# Substitutions in a nanobody against a Phyllobacterium DUF982 protein

The target was a DUF982 domain-containing protein from Phyllobacterium.

Target sequence: MRRLRFESVTVETRHVGRYRVIASVDAAADFLAHDWPTEKGPIHLRARIACLDALENALSADEAREAFIEAAKESGILIRDDR

Starting nanobody, numbered sequentially along the chain: EVQLVESGGGLVQAGGSLRLFCAASGFTVSNAELAWLRQAPGKRREWVALINSGGKTAYADSVKDRFTISRDNAKNTVSLQMNSLKPEDTAIYFCARLLGFYSRLWGQGTQVTVSS

Predicted structure:
Amino acid sequence: MRRLRFESVTVETRHVGRYRVIASVDAAADFLAHDWPTEKGPIHLRARIACLDALENALSADEAREAFIEAAKESGILIRDDR
Amino acid sequence: EVQLVESGGGLVQAGGSLRLFCAASGFTVSNAELAWLRQAPGKRREWVALINSGGKTAYADSVKDRFTISRDNAKNTVSLQMNSLKPEDTAIYFCARLLGFYSRLWGQGTQVTVSS
């Protein structure tokens, strides 16, 4: 059974004081595509690629999580990466 | 019909250079989100270089400062200049375009072989 879950990452949303907890590749991919609150740099695109690779079994869920964290750092929206 | 076709692969000695081309038809490359990925035998596919819709680029650490991705809107192509090639760069190289959230358009790939 594959859920592509990973240890959660908390990010800022478009609404000040509101956060989103991301705990799967599917949720990360959706947030990257639909809910990203700021301008999209090149690391945002890298994270989209990583999520697609993970959904195709070409990358691990943890590697996609790492790429998502880097995109969140690039955009200044990373609040917490749970370990 | 929408297609990507890679070319420019071949056999090259370590330390040499190659330029790969990705020719697009059925869409324009000018604002497309495009990447080069590669896969060596027995290894998983890895990203190499990307260019976003705004023209910003990023590179995998293993190729940074040796490879350059660029766009030629007049020829409707994306290219990958590869310098200081190493045997570890031996792989099939694929051009890919991201299509919305869930999918990519792939080319058929072009083989690059770097001999020591």
């Amino acid at each position: 059974m594959r859920r592509l879950r990973f240890e959660s990452v908390t990010v800022e949303t478009r609404h000040v004081g509101r956060y989103r907890v991301i705990a799967s590749v599917d949720a990360a991919a959706d947030f990257l595509a639909h809910d990203w609150p700021t301008e999209k740099g090149p690391i945002h695109l890298r994270a989209r690629i990583a999520c697609l690779d993970a959904l195709e079994n070409a990358l691990s869920a943890d590697e996609a999580r790492e790429a998502f964290i880097e995109a969140a750092k690039e955009s200044g929206i990373l609040i917490r990466d749970d370990r | 019909e929408v297609q990507l076709v890679e070319s420019g692969g071949g056999l090259v000695q370590a330390g040499g250079s190659l330029r790969l081309f990705c020719a697009a038809s059925g869409f324009t490359v000018s604002n497309a989100e495009l990447a080069w990925l590669r896969q060596a035998p027995g290894k998983r596919r890895e990203w190499v270089a990307l260019i976003n819709s705004g023209g910003k680029t990023a590179y995998a650490d293993s190729v940074k400062d040796r490879f350059t991705i660029s766009r030629d809107n007049a020829k409707n192509t994306v290219s990958l200049q590869m310098n200081s090639l190493k045997p570890e760069d031996t792989a099939i190289y694929f051009c890919a375009r991201l299509l919305g959230f869930y999918s990519r358009l792939w080319g058929q790939g072009t083989q690059v072989t770097v001999s020591s």

All structures and effects on binding described here were computed, so they are plausible estimates rather than measurements.

## R104A

R104A, in CDR3, was predicted to be severely damaging relative to the starting nanobody, which served as the template. The arginine had rested against target L52 and formed salt bridges with target D53 and E56. Alanine offered neither the reach nor the charge for that acidic patch, which probably explained why the mutant could not be placed reliably on the target.

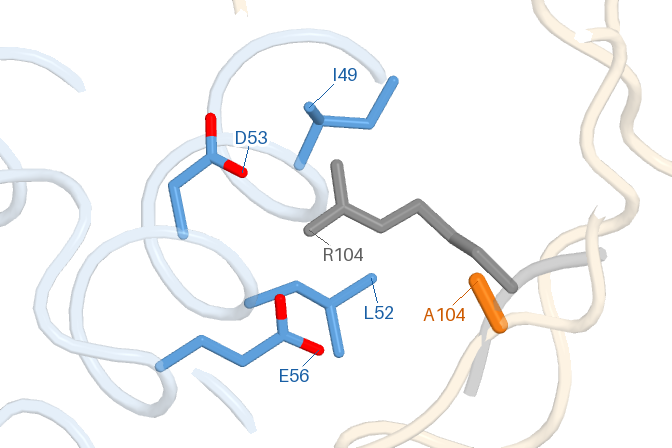
R104A beside target I49, L52, D53 and E56, with the old side chain in gray, the new one in orange and target residues in blue. Only one of the repeated predictions is pictured each time, with dashes for its possible hydrogen bonds; the discussion ignores those that don't recur across predictions.

## G100R

Predicted affinity fell sharply with G100R. In the template, the backbone of this CDR3 glycine hydrogen-bonded to target R48, whereas the mutant had no dependable binding mode. A long cationic side chain may have crowded the loop and been repelled by the target's arginine.

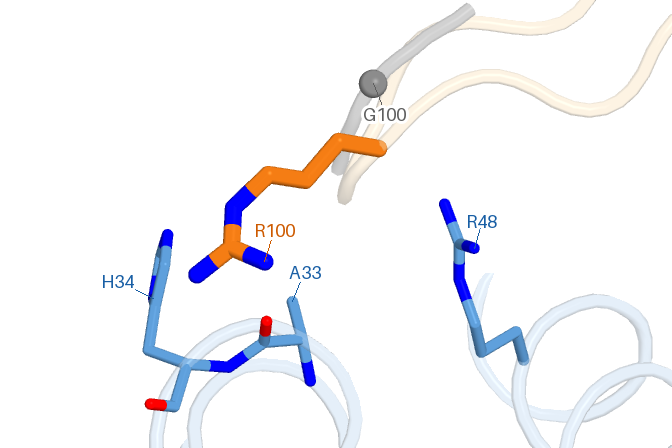
G100R superimposed on the template's pose, near target A33, H34 and R48.

## L50W

The CDR2 mutant L50W ranked far lower than the template. The leucine had nestled among target P42, L45, R46 and I49, a largely nonpolar helical surface. The indole was probably too bulky for that space, and no convincing complex emerged.

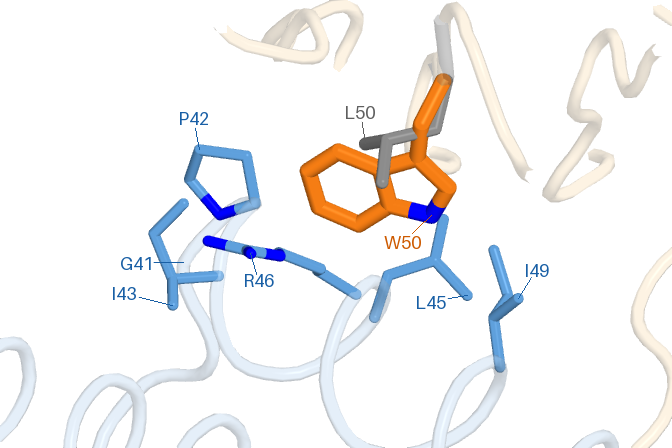
L50W overlaid on the template's pose, with target P42, L45, R46 and I49 among the surrounding residues.

## G100V

G100V was predicted to diminish binding greatly. Its placement was uncertain, leaving no firm evidence of the backbone hydrogen bond to target R48. Because valine is neutral, charge repulsion could not account for both results at this position. More likely, the loop needed glycine's small size or its unusual backbone freedom.

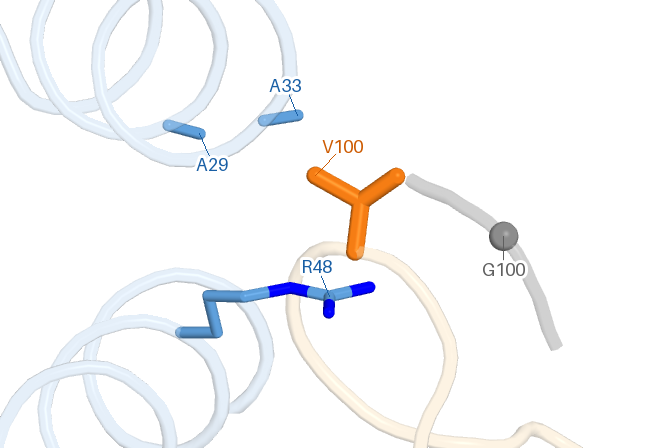
G100V mapped onto the template's pose, next to target A29, A33 and R48.

## L98N

With L98N in CDR3, predicted affinity dropped steeply. The leucine had lain against target L45, R48, I49 and L52, in the middle of the interface, and the mutant found no well-defined pose. Asparagine carries its amide close to the backbone, so it may have put polar atoms against this hydrophobic surface without supplying enough packing.

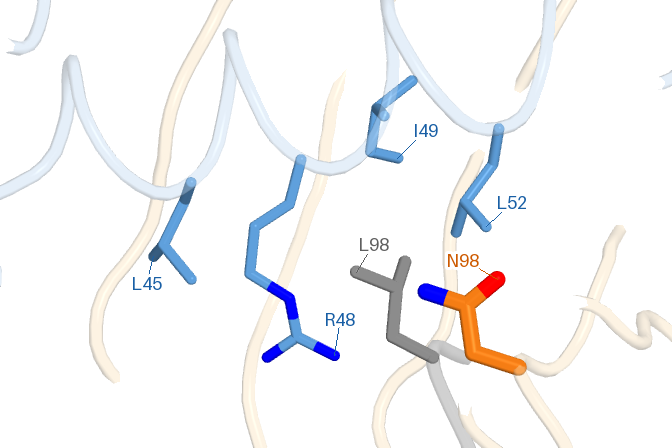
L98N with target L45, R48, I49 and L52.

## E33R

The CDR1 charge reversal E33R was predicted to be highly damaging. The glutamate had paired with target R48 while leaning on target L45. An arginine presumably turned that attraction into repulsion, although the modelled complex was too uncertain to show where it went.

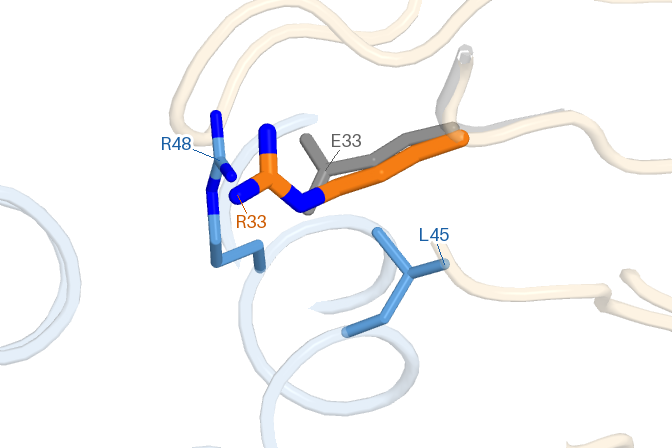
E33R superimposed on the template's pose, beside target L45 and R48.

## L50F

L50F ranked well below the template, by a large margin. No trustworthy arrangement replaced the leucine's contacts with target P42, L45, R46 and I49. Phenylalanine is hydrophobic and smaller than tryptophan, yet its flat, rigid ring apparently suited the site poorly too.

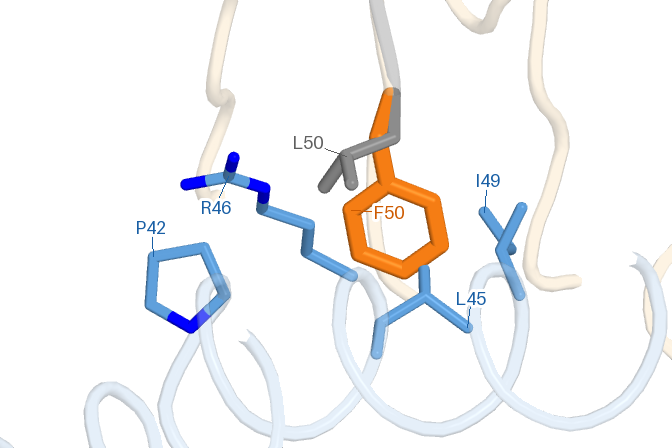
L50F laid over the template's pose, among target P42, L45, R46 and I49.

## E33G/K56W/F101Y

Together, E33G/K56W/F101Y were predicted to diminish binding drastically. In the template, binder E33 had touched target L45 and paired with R48, binder K56 had lain on target P42, and binder F101 had covered target A33 and H34. The mutant could not be positioned with confidence. Loss of the salt bridge was a plausible cause, but none of these substitutions was tested alone.

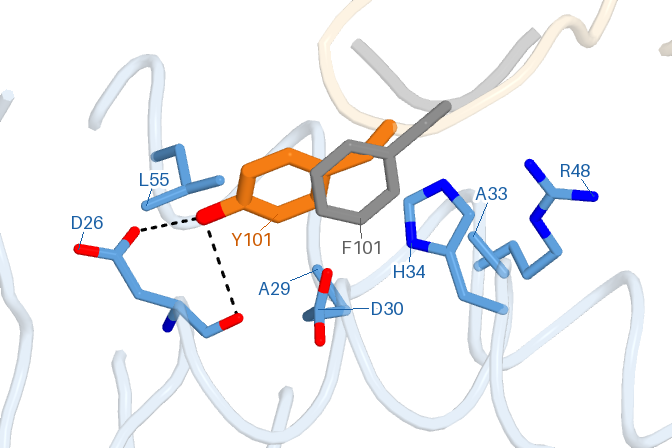
The F101Y substitution, with nearby target residues including A29, D30, A33 and H34.

## I51L

Predicted affinity fell with I51L in CDR2. Both isoleucine and leucine only grazed target L45, but the neighbouring binder residue L50 lost its contact with target P42. The effect therefore seemed indirect, with the altered branching perhaps shifting the strand that presented L50.

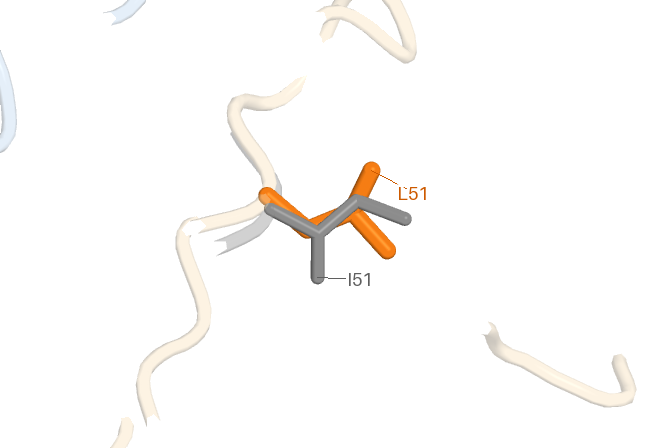
I51L in the nanobody, with no target residue near enough to be drawn.

## R104F

R104F was predicted to be very damaging. The nanobody adopted a different pose, with the phenylalanine against target P42, away from the arginine's partners L52, D53 and E56 on the target. Taken with R104A, this suggested that bulk could not substitute for the salt bridges, which probably helped set the nanobody's orientation.

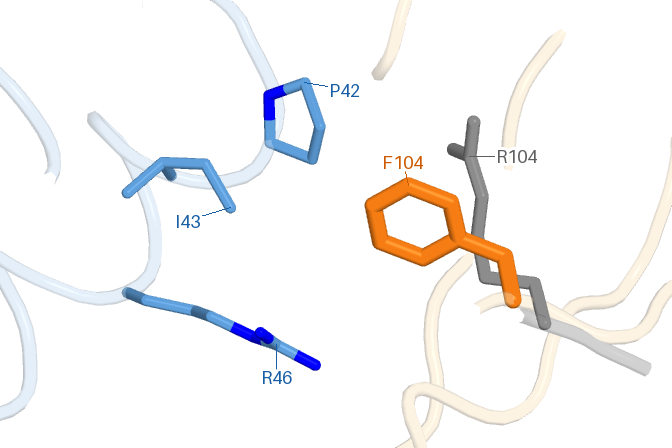
R104F near target P42, I43 and R46, with the template nanobody superimposed on the mutant's pose.

## L50M

L50M brought a large fall in predicted affinity. Where leucine had fitted against target P42, L45, R46 and I49, methionine gave no credible complex. The two are similar in size and both nonpolar, so the site appeared to prefer leucine's branched shape to a flexible, linear chain.

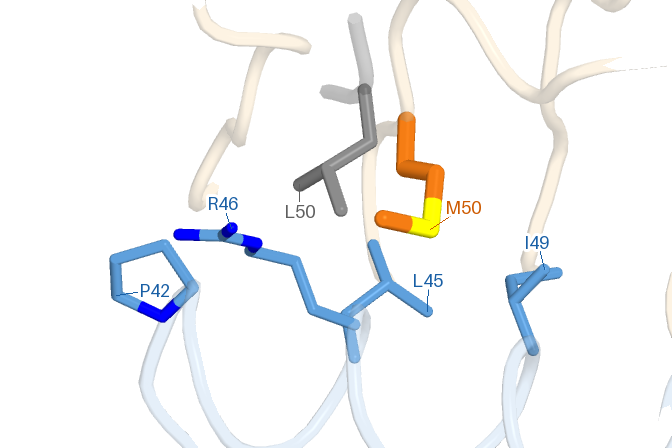
L50M alongside target P42, L45, R46 and I49.

## I51N

The I51N mutant ranked much lower than the template. The isoleucine had made only glancing contact with target L45, so interface contacts did not explain why the pose became unreliable. This residue usually points into a nanobody's core, where a polar amide could have unsettled the base of CDR2.

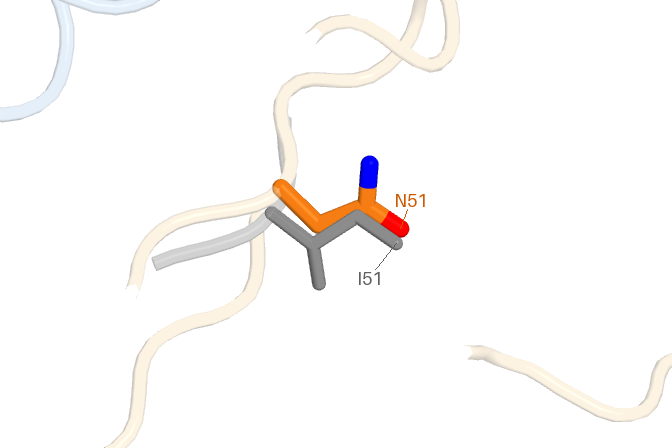
I51N in the nanobody, with no target residue within drawing range.

## L50I/N52Y/S103E

The combination L50I/N52Y/S103E was predicted to weaken binding severely. Binder L50 had occupied its site between target P42 and I49, binder N52 had rested on target L45, and binder S103 had just brushed target L52. The mutant's binding mode was unresolved. Altered branching, a bulky tyrosine or a new negative charge near the target's acidic patch could each have contributed.

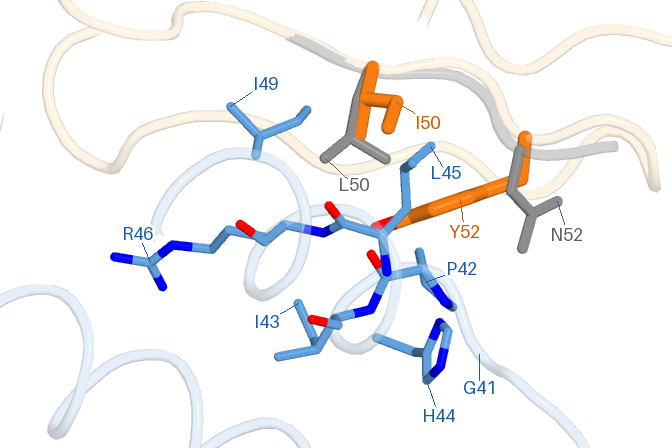
L50I and N52Y overlaid on the template's pose, along the target stretch from G41 to R46 and beside I49.

## L98I

L98I was predicted to be advantageous, and this mutant became the template. The isoleucine kept the contacts with target L45, I49 and L52 but gave up the one with R48. Further along CDR3, binder Y102 gained a hydrogen bond to target D26 and settled against target L55. The β-branched side chain may have adjusted the loop enough to engage the tyrosine while preserving the hydrophobic packing.

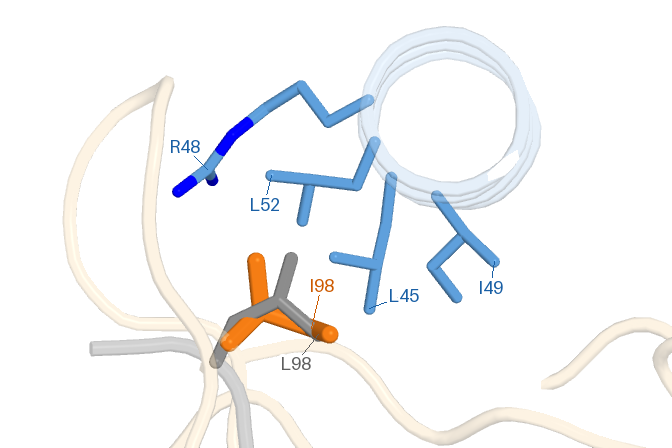
L98I facing target L45, R48, I49 and L52.

## T57Y/I98Q/F101R

Predicted affinity rose with T57Y/I98Q/F101R relative to the L98I template, and all three substitutions were carried forward. Binder F101 had by then been lying against target A29, D30 and H34. Its replacement arginine contacted target D30, A33 and H34 and formed a salt bridge with D30. Binder Q98 touched target L45 and R48, relinquishing I49 and L52, while binder residue 57 still only skimmed target P42. Binder N52 also picked up a hydrogen bond to the backbone of target K40 and contacts with target P42 and L45.

The gain could not be assigned to any one substitution. It did show that position 98 could accept a polar residue in this setting, perhaps because glutamine's extra methylene allowed packing that asparagine could not provide.

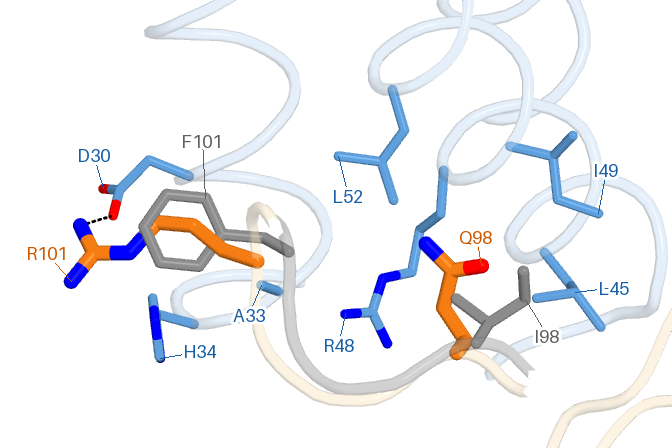
F101R and I98Q with target D30, A33, H34, L45, R48, I49 and L52.

## L34N/L50T/K56T

Against the updated template, L34N/L50T/K56T ranked far lower and was not kept. Binder L50 had contacted target P42, L45, R46 and I49, binder K56 had leaned on target P42, and binder L34 had scarcely reached target L45. No reliable pose was found. The shorter threonines may have removed packing, and asparagine may have disturbed a normally buried position, but these effects could not be separated.

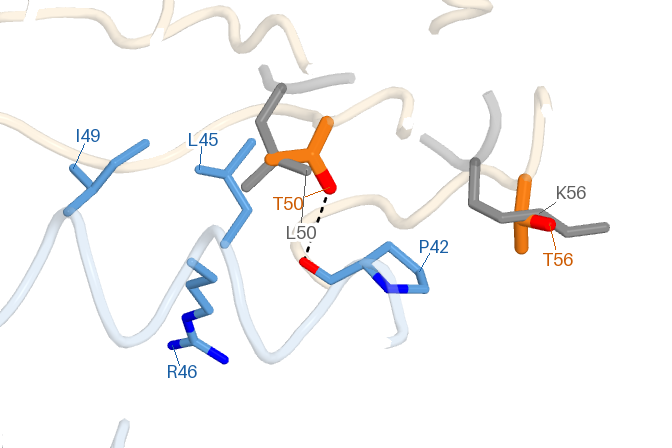
L50T and K56T near target P42, L45, R46 and I49.

## R101P

R101P was predicted to boost binding and was retained. The proline kept only the contact with target A33, giving up H34 and the salt bridge to D30. Binder L50 also lost touch with target I49, and the hydrogen bonds from binder N52 to target K40 and from binder G100 to target R48 disappeared. The contacts thus did not explain the gain. One possibility was that proline stiffened CDR3 in a shape suited to the target.

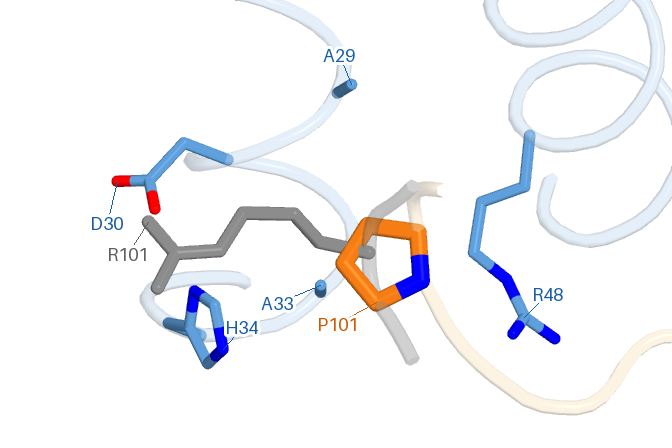
R101P beside target A29, D30, A33, H34 and R48.

## T57Y/L98Q/R101P in context

The R101P mutant was the best design overall. Relative to the starting nanobody it carried T57Y/L98Q/F101P and ranked far higher, and its interface was predicted with confidence.

Final sequence: EVQLVESGGGLVQAGGSLRLFCAASGFTVSNAELAWLRQAPGKRREWVALINSGGKYAYADSVKDRFTISRDNAKNTVSLQMNSLKPEDTAIYFCARQLGPYSRLWGQGTQVTVSS

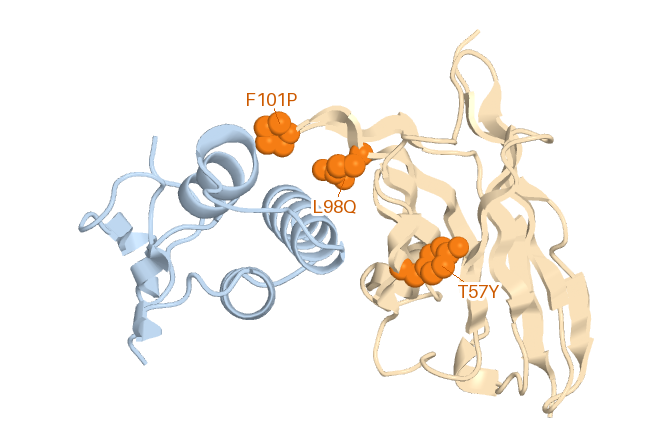
The whole final complex, with the target in pale blue, the nanobody in pale orange and the side chains of T57Y/L98Q/F101P as orange spheres.

## What the predictions favored

The predictions favored a binder that covered the target's nonpolar strip of P42, L45 and L52 and matched the charges around it. Binder E33 supplied a carboxylate for target R48. Binder R104 and framework R45 paired with target D53 and E56, and framework R44 with target E63, while framework W47 lay against target R46. Those framework residues were never varied, so their importance was inferred from contacts alone.

On the nonpolar strip, leucine was preferred at binder position 50, supported by binder N52 and K56 around target P42. Position 98 did better with isoleucine than leucine and accepted glutamine alongside other substitutions. Further along CDR3, the favored arrangement was glycine at 100, proline at 101 against target A33, and Y102 reaching target D26 and L55.

The changes to avoid, on these predictions, were removing the charge of binder R104, reversing that of E33, adding a side chain at G100, placing asparagine at 98, and replacing L50 with an aromatic residue or methionine. Binder I51 was also best left alone, even though it hardly met the target.